Shaping a minibinder against a phage head closure protein

The binder covered a patch of strands and loops on the phage head closure protein from Bittarella massiliensis, where leucine, valine and proline side chains lay among polar residues and exposed backbone. None of these binders was made or assayed, so all structures and effects on binding are predictions.

Target sequence, possibly one domain of the protein: MKIFDLRTTSPPGEVPVEELADTPAAVLRYKERMVGLTRQELAMQENINISHVLRCPLCTGVTTAQVAVMADGSQHNIRKVQTVDGPGLHEMDLTLERVARPYELR

Starting binder, 66 residues: SVPVEEFVRLLVEQAVTPDPKGGFVVFEKMIRTQIRYYVKENPQYTFDEVLRLVKKGVKEYIKANQ

Predicted starting complex, target first:
């Protein structure tokens, strides 16, 4: 899974366009997590339609302003980043929501 | 918390990814994040000591997986 920043371009006299940055900000290994009832309830309160919940090694600089691109090419907004303490490596849970209209990628 | 040798092994496996163009990509931000937490939990080590062990582990992992 690749994490991209968004960049905004605004050609003169045109509507601003958001697109993925040229290079990923991070590349993360992950495990799929089941969406439990508590997480689903909290997402509903925040108007988030969860596409994935992924558990990843903790990495600074992963934020809700970024876009996750999965191996199948699907794009997902990062809606939540939650730190998870573990006995080995520290981890984080990413709550993803599918992007309705994919961003352009160079 | 885990022994430093096991921590290094786990971290290297997560932080080193094969590059489709050949070679490996090493995620330094993730490495530094994990070491910071480990040293906080294991104050007998310094950040630089653990970083040196991780860098050695990365080199050995890449050599073993080429």
């Amino acid at each position: 899974m690749k994490i991209f920043d968004l960049r905004t371009t605004s050609p003169p006299g045109e509507v601003p366009v958001e697109e993925l940055a040229d290079t990923p900000a991070a590349v993360l290994r992950y495990k799929e997590r089941m969406v439990g009832l508590t997480r689903q309830e909290l997402a509903m309160q925040e108007n988030i339609n969860i596409s994935h919940v992924l558990r990843c090694p903790l990495c600074t600089g992963v934020t809700t302003a970024q876009v996750a691109v999965m191996a199948d090419g699907s794009q997902h907004n990062i809606r939540k980043v939650q730190t998870v303490d573990g006995p080995g490596l520290h981890e984080m849970d990413l709550t993803l929501e599918r992007v309705a209209r994919p961003y352009e990628l160079r | 918390s885990v022994p430093v040798e096991e921590f290094v092994r786990l971290l290297v496996e997560q932080a080193v990814t094969p590059d489709p163009k050949g070679g490996f990509v090493v995620f330094e931000k993730m490495i530094r994040t994990q070491i910071r937490y480990y040293v906080k939990e294991n104050p007998q080590y310094t950040f630089d000591e653990v970083l040196r062990l991780v860098k050695k582990g990365v080199k050995e992992y890449i050599k073993a997986n080429q």

Each mutant was built from and compared with the best design so far, called the reference. Residues belong to the binder unless assigned to the target.

The first mutant combined V2Y and Q14W. Loop residue V2 had grazed target P87 and G88, while Q14, in helix 1, lay against target P57 and L89. The pair was predicted to weaken binding. No reliable placement emerged; either large ring may have crowded the interface.

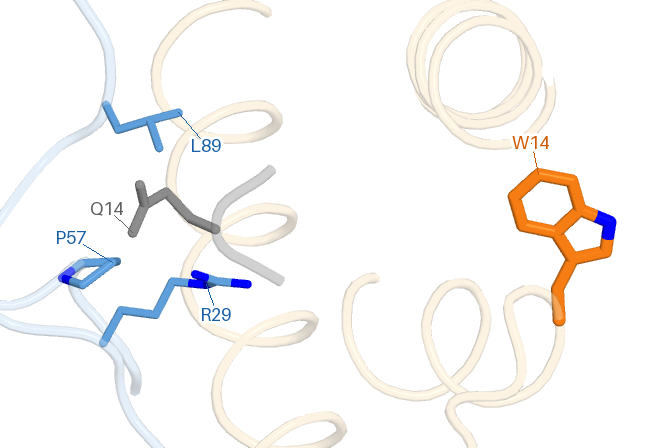
Q14W overlaid on the reference pose, with the old side chain gray, the new one orange and target R29, P57 and L89 blue. The close-ups each come from a single predicted structure, whose polar contacts are dashed; only those that persist from model to model count as bonds in the text.

V2I came next, with M30Q in helix 2, where methionine had rested on target P57 and C59. This mutant was inferior by the score. Its position was uncertain, perhaps because a polar amide suited that nonpolar spot poorly.

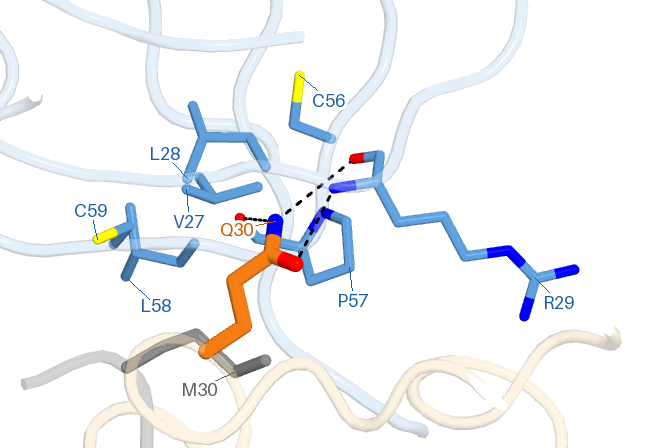
M30Q near target P57, L58 and C59.

Q34W replaced a helix 2 glutamine that hydrogen-bonded to the backbone of target L58 and H90 and packed against target L89 and H90. Predicted binding weakened. The model found no convincing arrangement, plausibly because a bulky indole could not reproduce the amide's bonds.

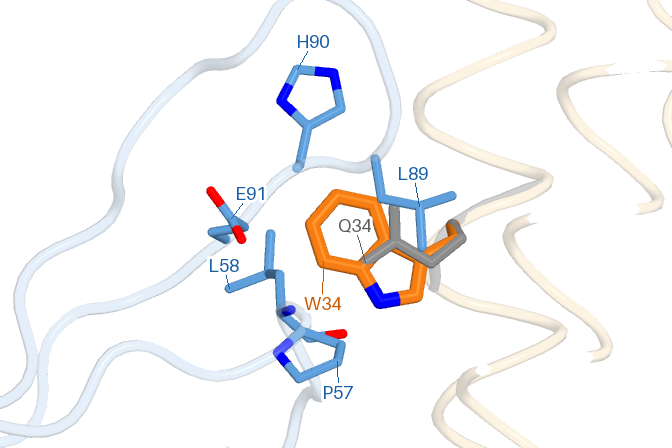
Q34W overlaid on the reference pose near target L58, L89 and H90.

V2E put a charge where valine had brushed target P87 and G88. By the score, it was inferior. No dependable pose resulted, which the loss of so light a contact did not readily explain.

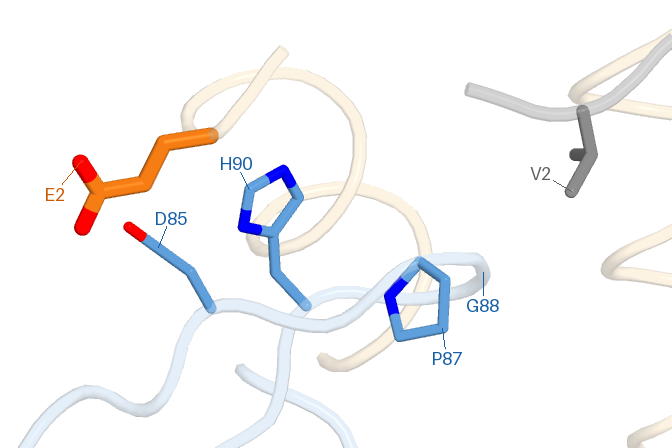
V2E overlaid on the reference pose near target D85, P87 and G88.

V2I was then paired with M30L, again changing the residues beside target G88 and against target P57 and C59. The combination was predicted to strengthen binding and became the reference. I2 packed against target G88 and L30 against target P57; F27 gained target L28 and C59, while L11 loosened from target L89. Only position 30 distinguished this mutant from V2I with M30Q, suggesting a preference for nonpolar side chains there, although the gain over the start could have come from either substitution.

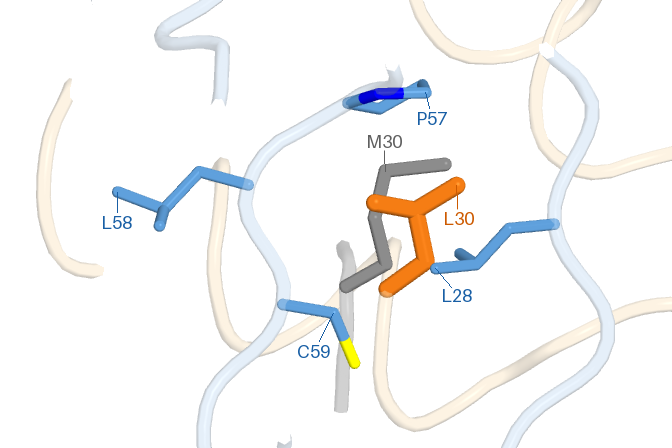
M30L near target L28, P57 and C59.

V16L and Q34M altered two hydrogen-bonding residues: V16, in strand 1, had a backbone bond to target R29, and Q34 bonded to target L58 and H90. Together they were predicted to weaken binding greatly. The binder could not be placed reliably. Methionine's lack of an amide was a likely cause, though V16L may have contributed.

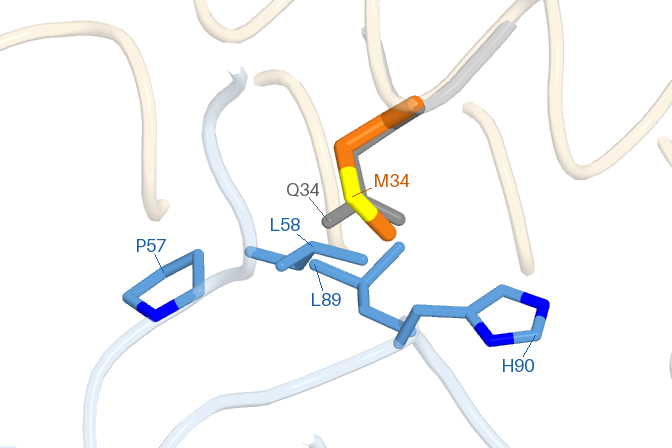
Q34M overlaid on the reference pose near target L58, L89 and H90.

L11M and F27Y changed a helix 1 leucine skimming target L89 and a loop phenylalanine lying on target A26, L28 and C59. The result was inferior by the score. M11 packed against target L89, but Y27 traded its predecessor's partners for target V27. The added hydroxyl may have displaced the ring, though neither substitution was tried alone.

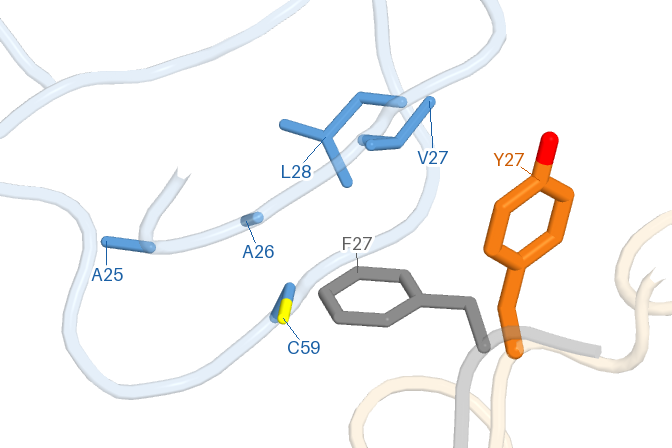
F27Y near target A26, V27, L28 and C59.

In the next mutant, T17I changed a strand 1 residue at the fringe of target R29, and L30Q replaced the leucine on target P57. Binding was predicted to weaken sharply. As with the earlier glutamine at 30, the pose was uncertain, which again pointed to polarity there without excluding an effect of T17I.

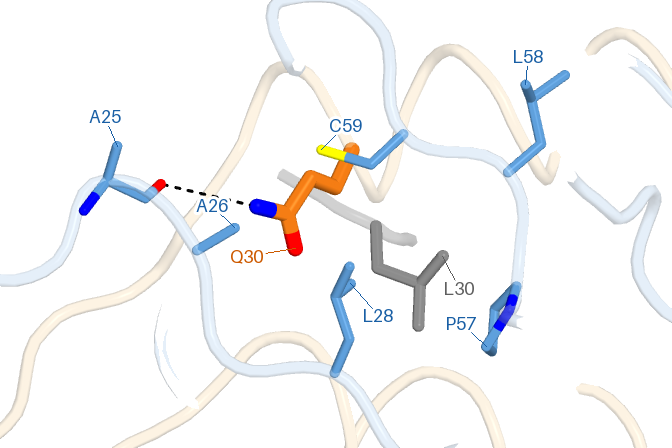
L30Q near target L28, P57 and C59.

P3S, in a loop, and V25Y, in strand 2, replaced residues with no lasting target contact. This mutant proved superior by the score and was carried forward. S3 remained free, whereas Y25 reached target V27. L30 gained target C59 as K29 loosened from it, and T33 lost a hydrogen bond to target T60. The longer aromatic side chain probably helped by covering more surface, but its effect was not isolated.

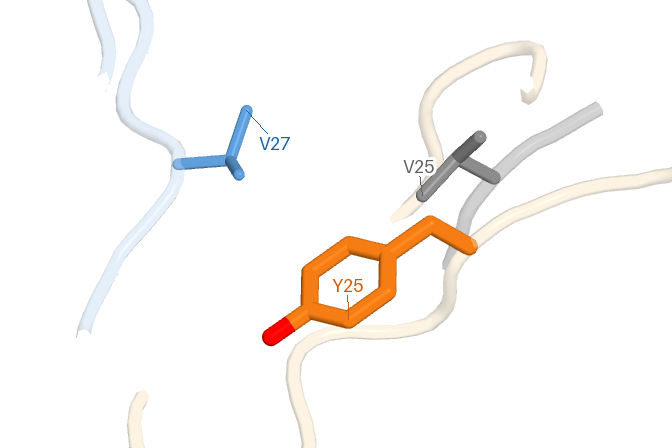
V25Y beside target V27.

Q14I and R36E followed. Q14 had been lying against target R29, P57 and L89, and R36, in helix 2, had only grazed target T60. A large weakening of binding was predicted. With no trustworthy pose, neither the shorter branched side chain nor the charge reversal could be singled out.

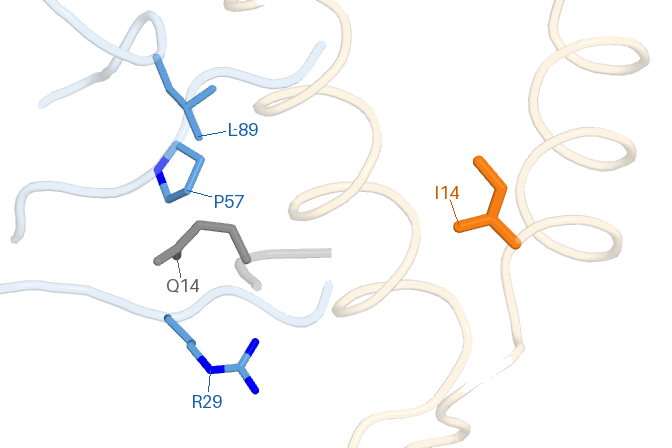
Q14I overlaid on the reference pose near target R29, P57 and L89.

F27M exchanged the ring on target A26, L28 and C59 for a flexible chain. It was predicted to strengthen binding greatly, giving a new reference. M27 settled against target A26 and V27. A slim, unbranched side chain may have followed this strand's surface more closely than a rigid ring could.

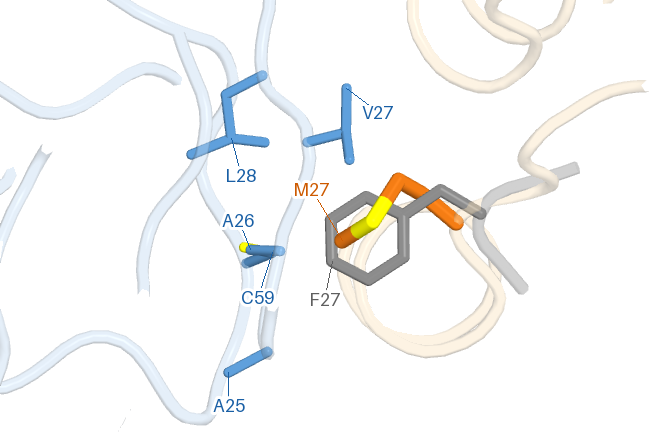
F27M near target A26, V27, L28 and C59.

Y25E and K29D introduced two acids. Y25 had by now been packing against target K2 and V27, while K29, in helix 2, lightly touched target C59, T60 and G61. The mutant was far inferior by the score. E25 merely brushed target V27, and T17 lost its packing there. D29 met target C59 and T33 regained a bond to target T60, but these apparently could not offset the lost aromatic cover or the added charge.

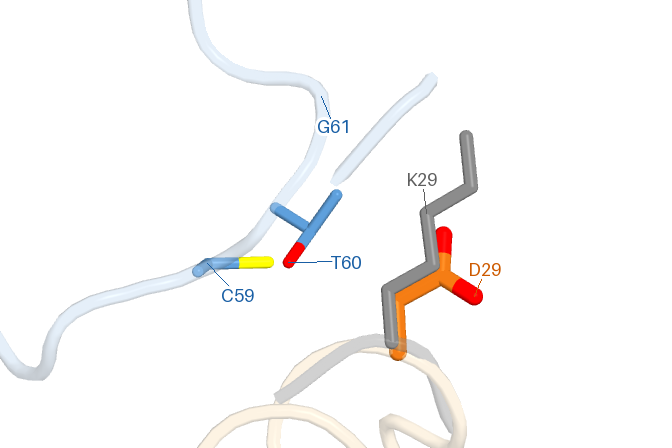
K29D near target C59, T60 and G61.

K29N changed the same lysine at the edge of the target's C59 to G61 loop, alongside D48E in helix 3, which had no steady target contact. Predicted binding was essentially unchanged, and the reference was kept. N29 hydrogen-bonded to the backbone of target T60, while E48 found no partner.

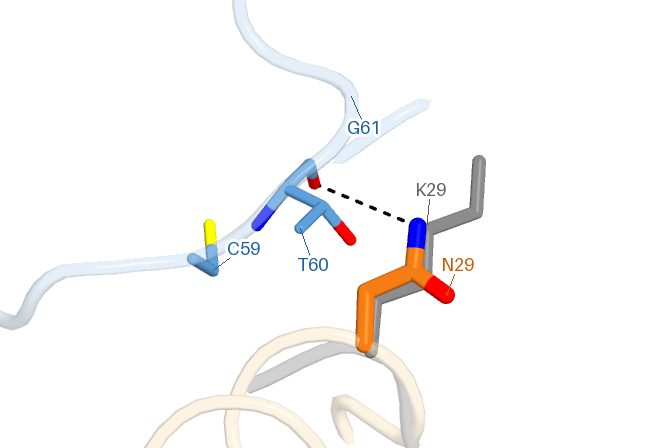
K29N near target C59, T60 and G61.

K29N was also tried alone, replacing that lightly touching lysine. By the score it was about level with the reference, which stayed. The bond to target T60 reappeared, perhaps only repaying the cost of giving up bonds to water. D48E had evidently mattered little.

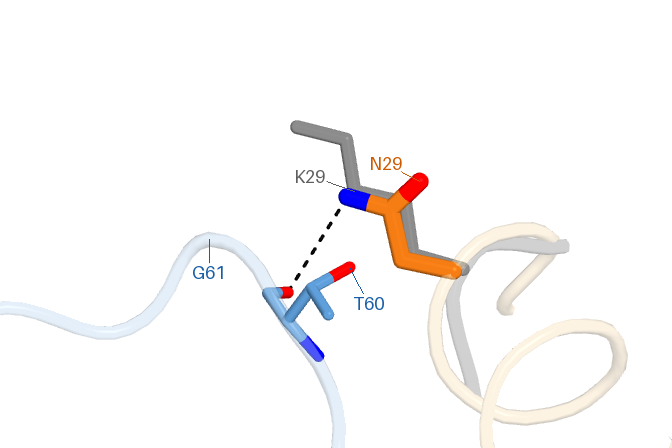
K29N beside target T60 and G61.

F7W enlarged a helix 1 ring resting on target L89, and Y61R replaced a helix 3 tyrosine that skimmed target R29. These substitutions were predicted to weaken binding. W7 still packed against target L89 and T33 gained packing on target T60, but R61 brought its positive charge near target R29. Repulsion was a plausible cause, though the larger ring could have shared responsibility.

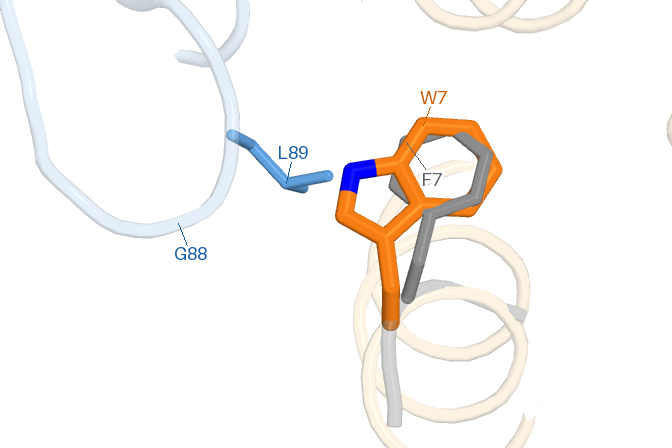
F7W near target G88 and L89.

L30P put proline in place of the leucine covering target P57 and C59. The score rated it far inferior. No clear pose remained. Proline lacks leucine's reach and a backbone NH, so it probably both lost packing and disturbed helix 2.

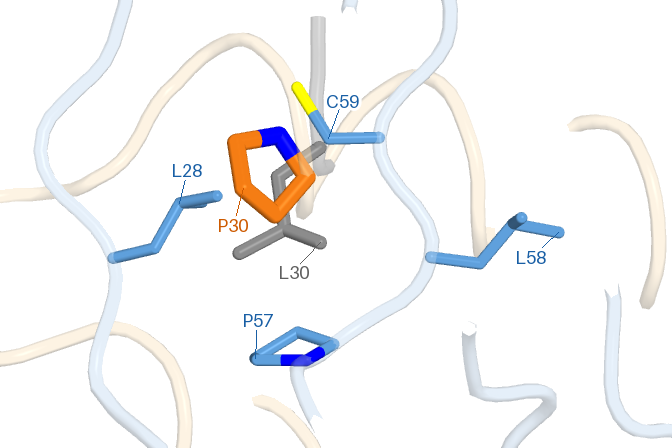
L30P near target P57, L58 and C59.

P18F changed a strand 1 proline in slight contact with target R29, and Y37K replaced a helix 2 ring lying against target L58 and H90. Predicted binding weakened steeply. The complex could not be modelled with confidence. Exchanging a broad aromatic face for a charged chain may have been costly, as may losing proline's backbone restraint.

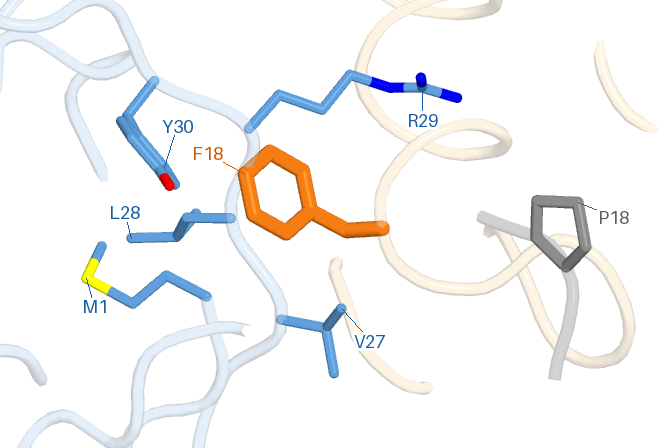
P18F overlaid on the reference pose near target V27, L28 and R29.

M27I put a branched side chain where methionine had lain on target A26 and V27. It was far inferior by the score. I27 kept only target V27, and Q34 lost its packing on target H90, although T33 gained packing and a hydrogen bond with target T60. Being nonpolar was apparently insufficient here; methionine's reach and flexibility seemed to matter.

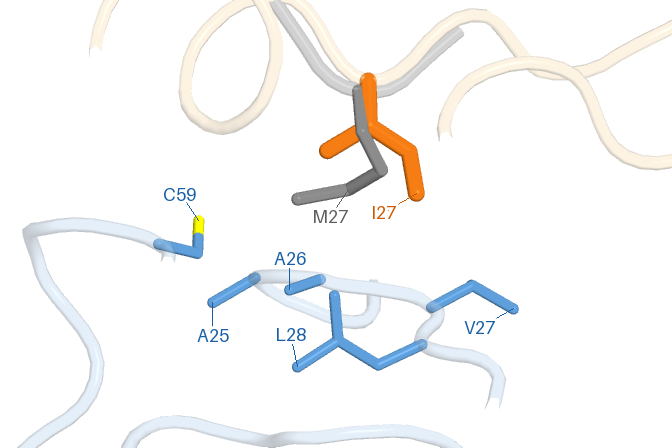
M27I near target A26, V27 and L28.

The best design was therefore the F27M mutant, carrying V2I, P3S, V25Y, F27M and M30L. It was far superior to the start by the score, with a confidently predicted interface.

Final binder: SISVEEFVRLLVEQAVTPDPKGGFYVMEKLIRTQIRYYVKENPQYTFDEVLRLVKKGVKEYIKANQ

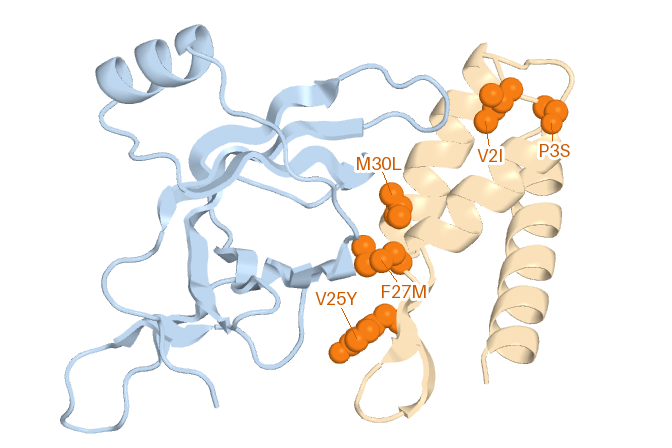
The final complex, with the target pale blue, the binder pale orange and the side chains that differ from the start as orange spheres.

The predictions favored a binder that combined nonpolar cover with hydrogen bonds to the target's backbone. The clearest preference was flexible methionine at 27, on target A26 and V27, over phenylalanine or isoleucine. The favored design also placed an aromatic residue at 25 against target K2 and V27, a helix-compatible nonpolar residue at 30 on target P57 and C59, and isoleucine at 2 beside target G88. F7, L10 and Q14 covered target L89, and Y37 covered target L58 and H90.

Among polar contacts, the predictions favored keeping the amide of Q34 for the backbone of target L58 and H90. The final design also retained backbone bonds from E13 and V16 to target R29, and bonds from T33 to target T60 and E41 to target H90, whereas an extra bond from position 29 brought no clear gain. The predictions disfavored tryptophan at 34, proline or glutamine at 30 and glutamate at 2. Less certainly, because these came from paired substitutions, they argued against replacing Q14, putting charges at 25 or 37, or bringing positive charge near target R29.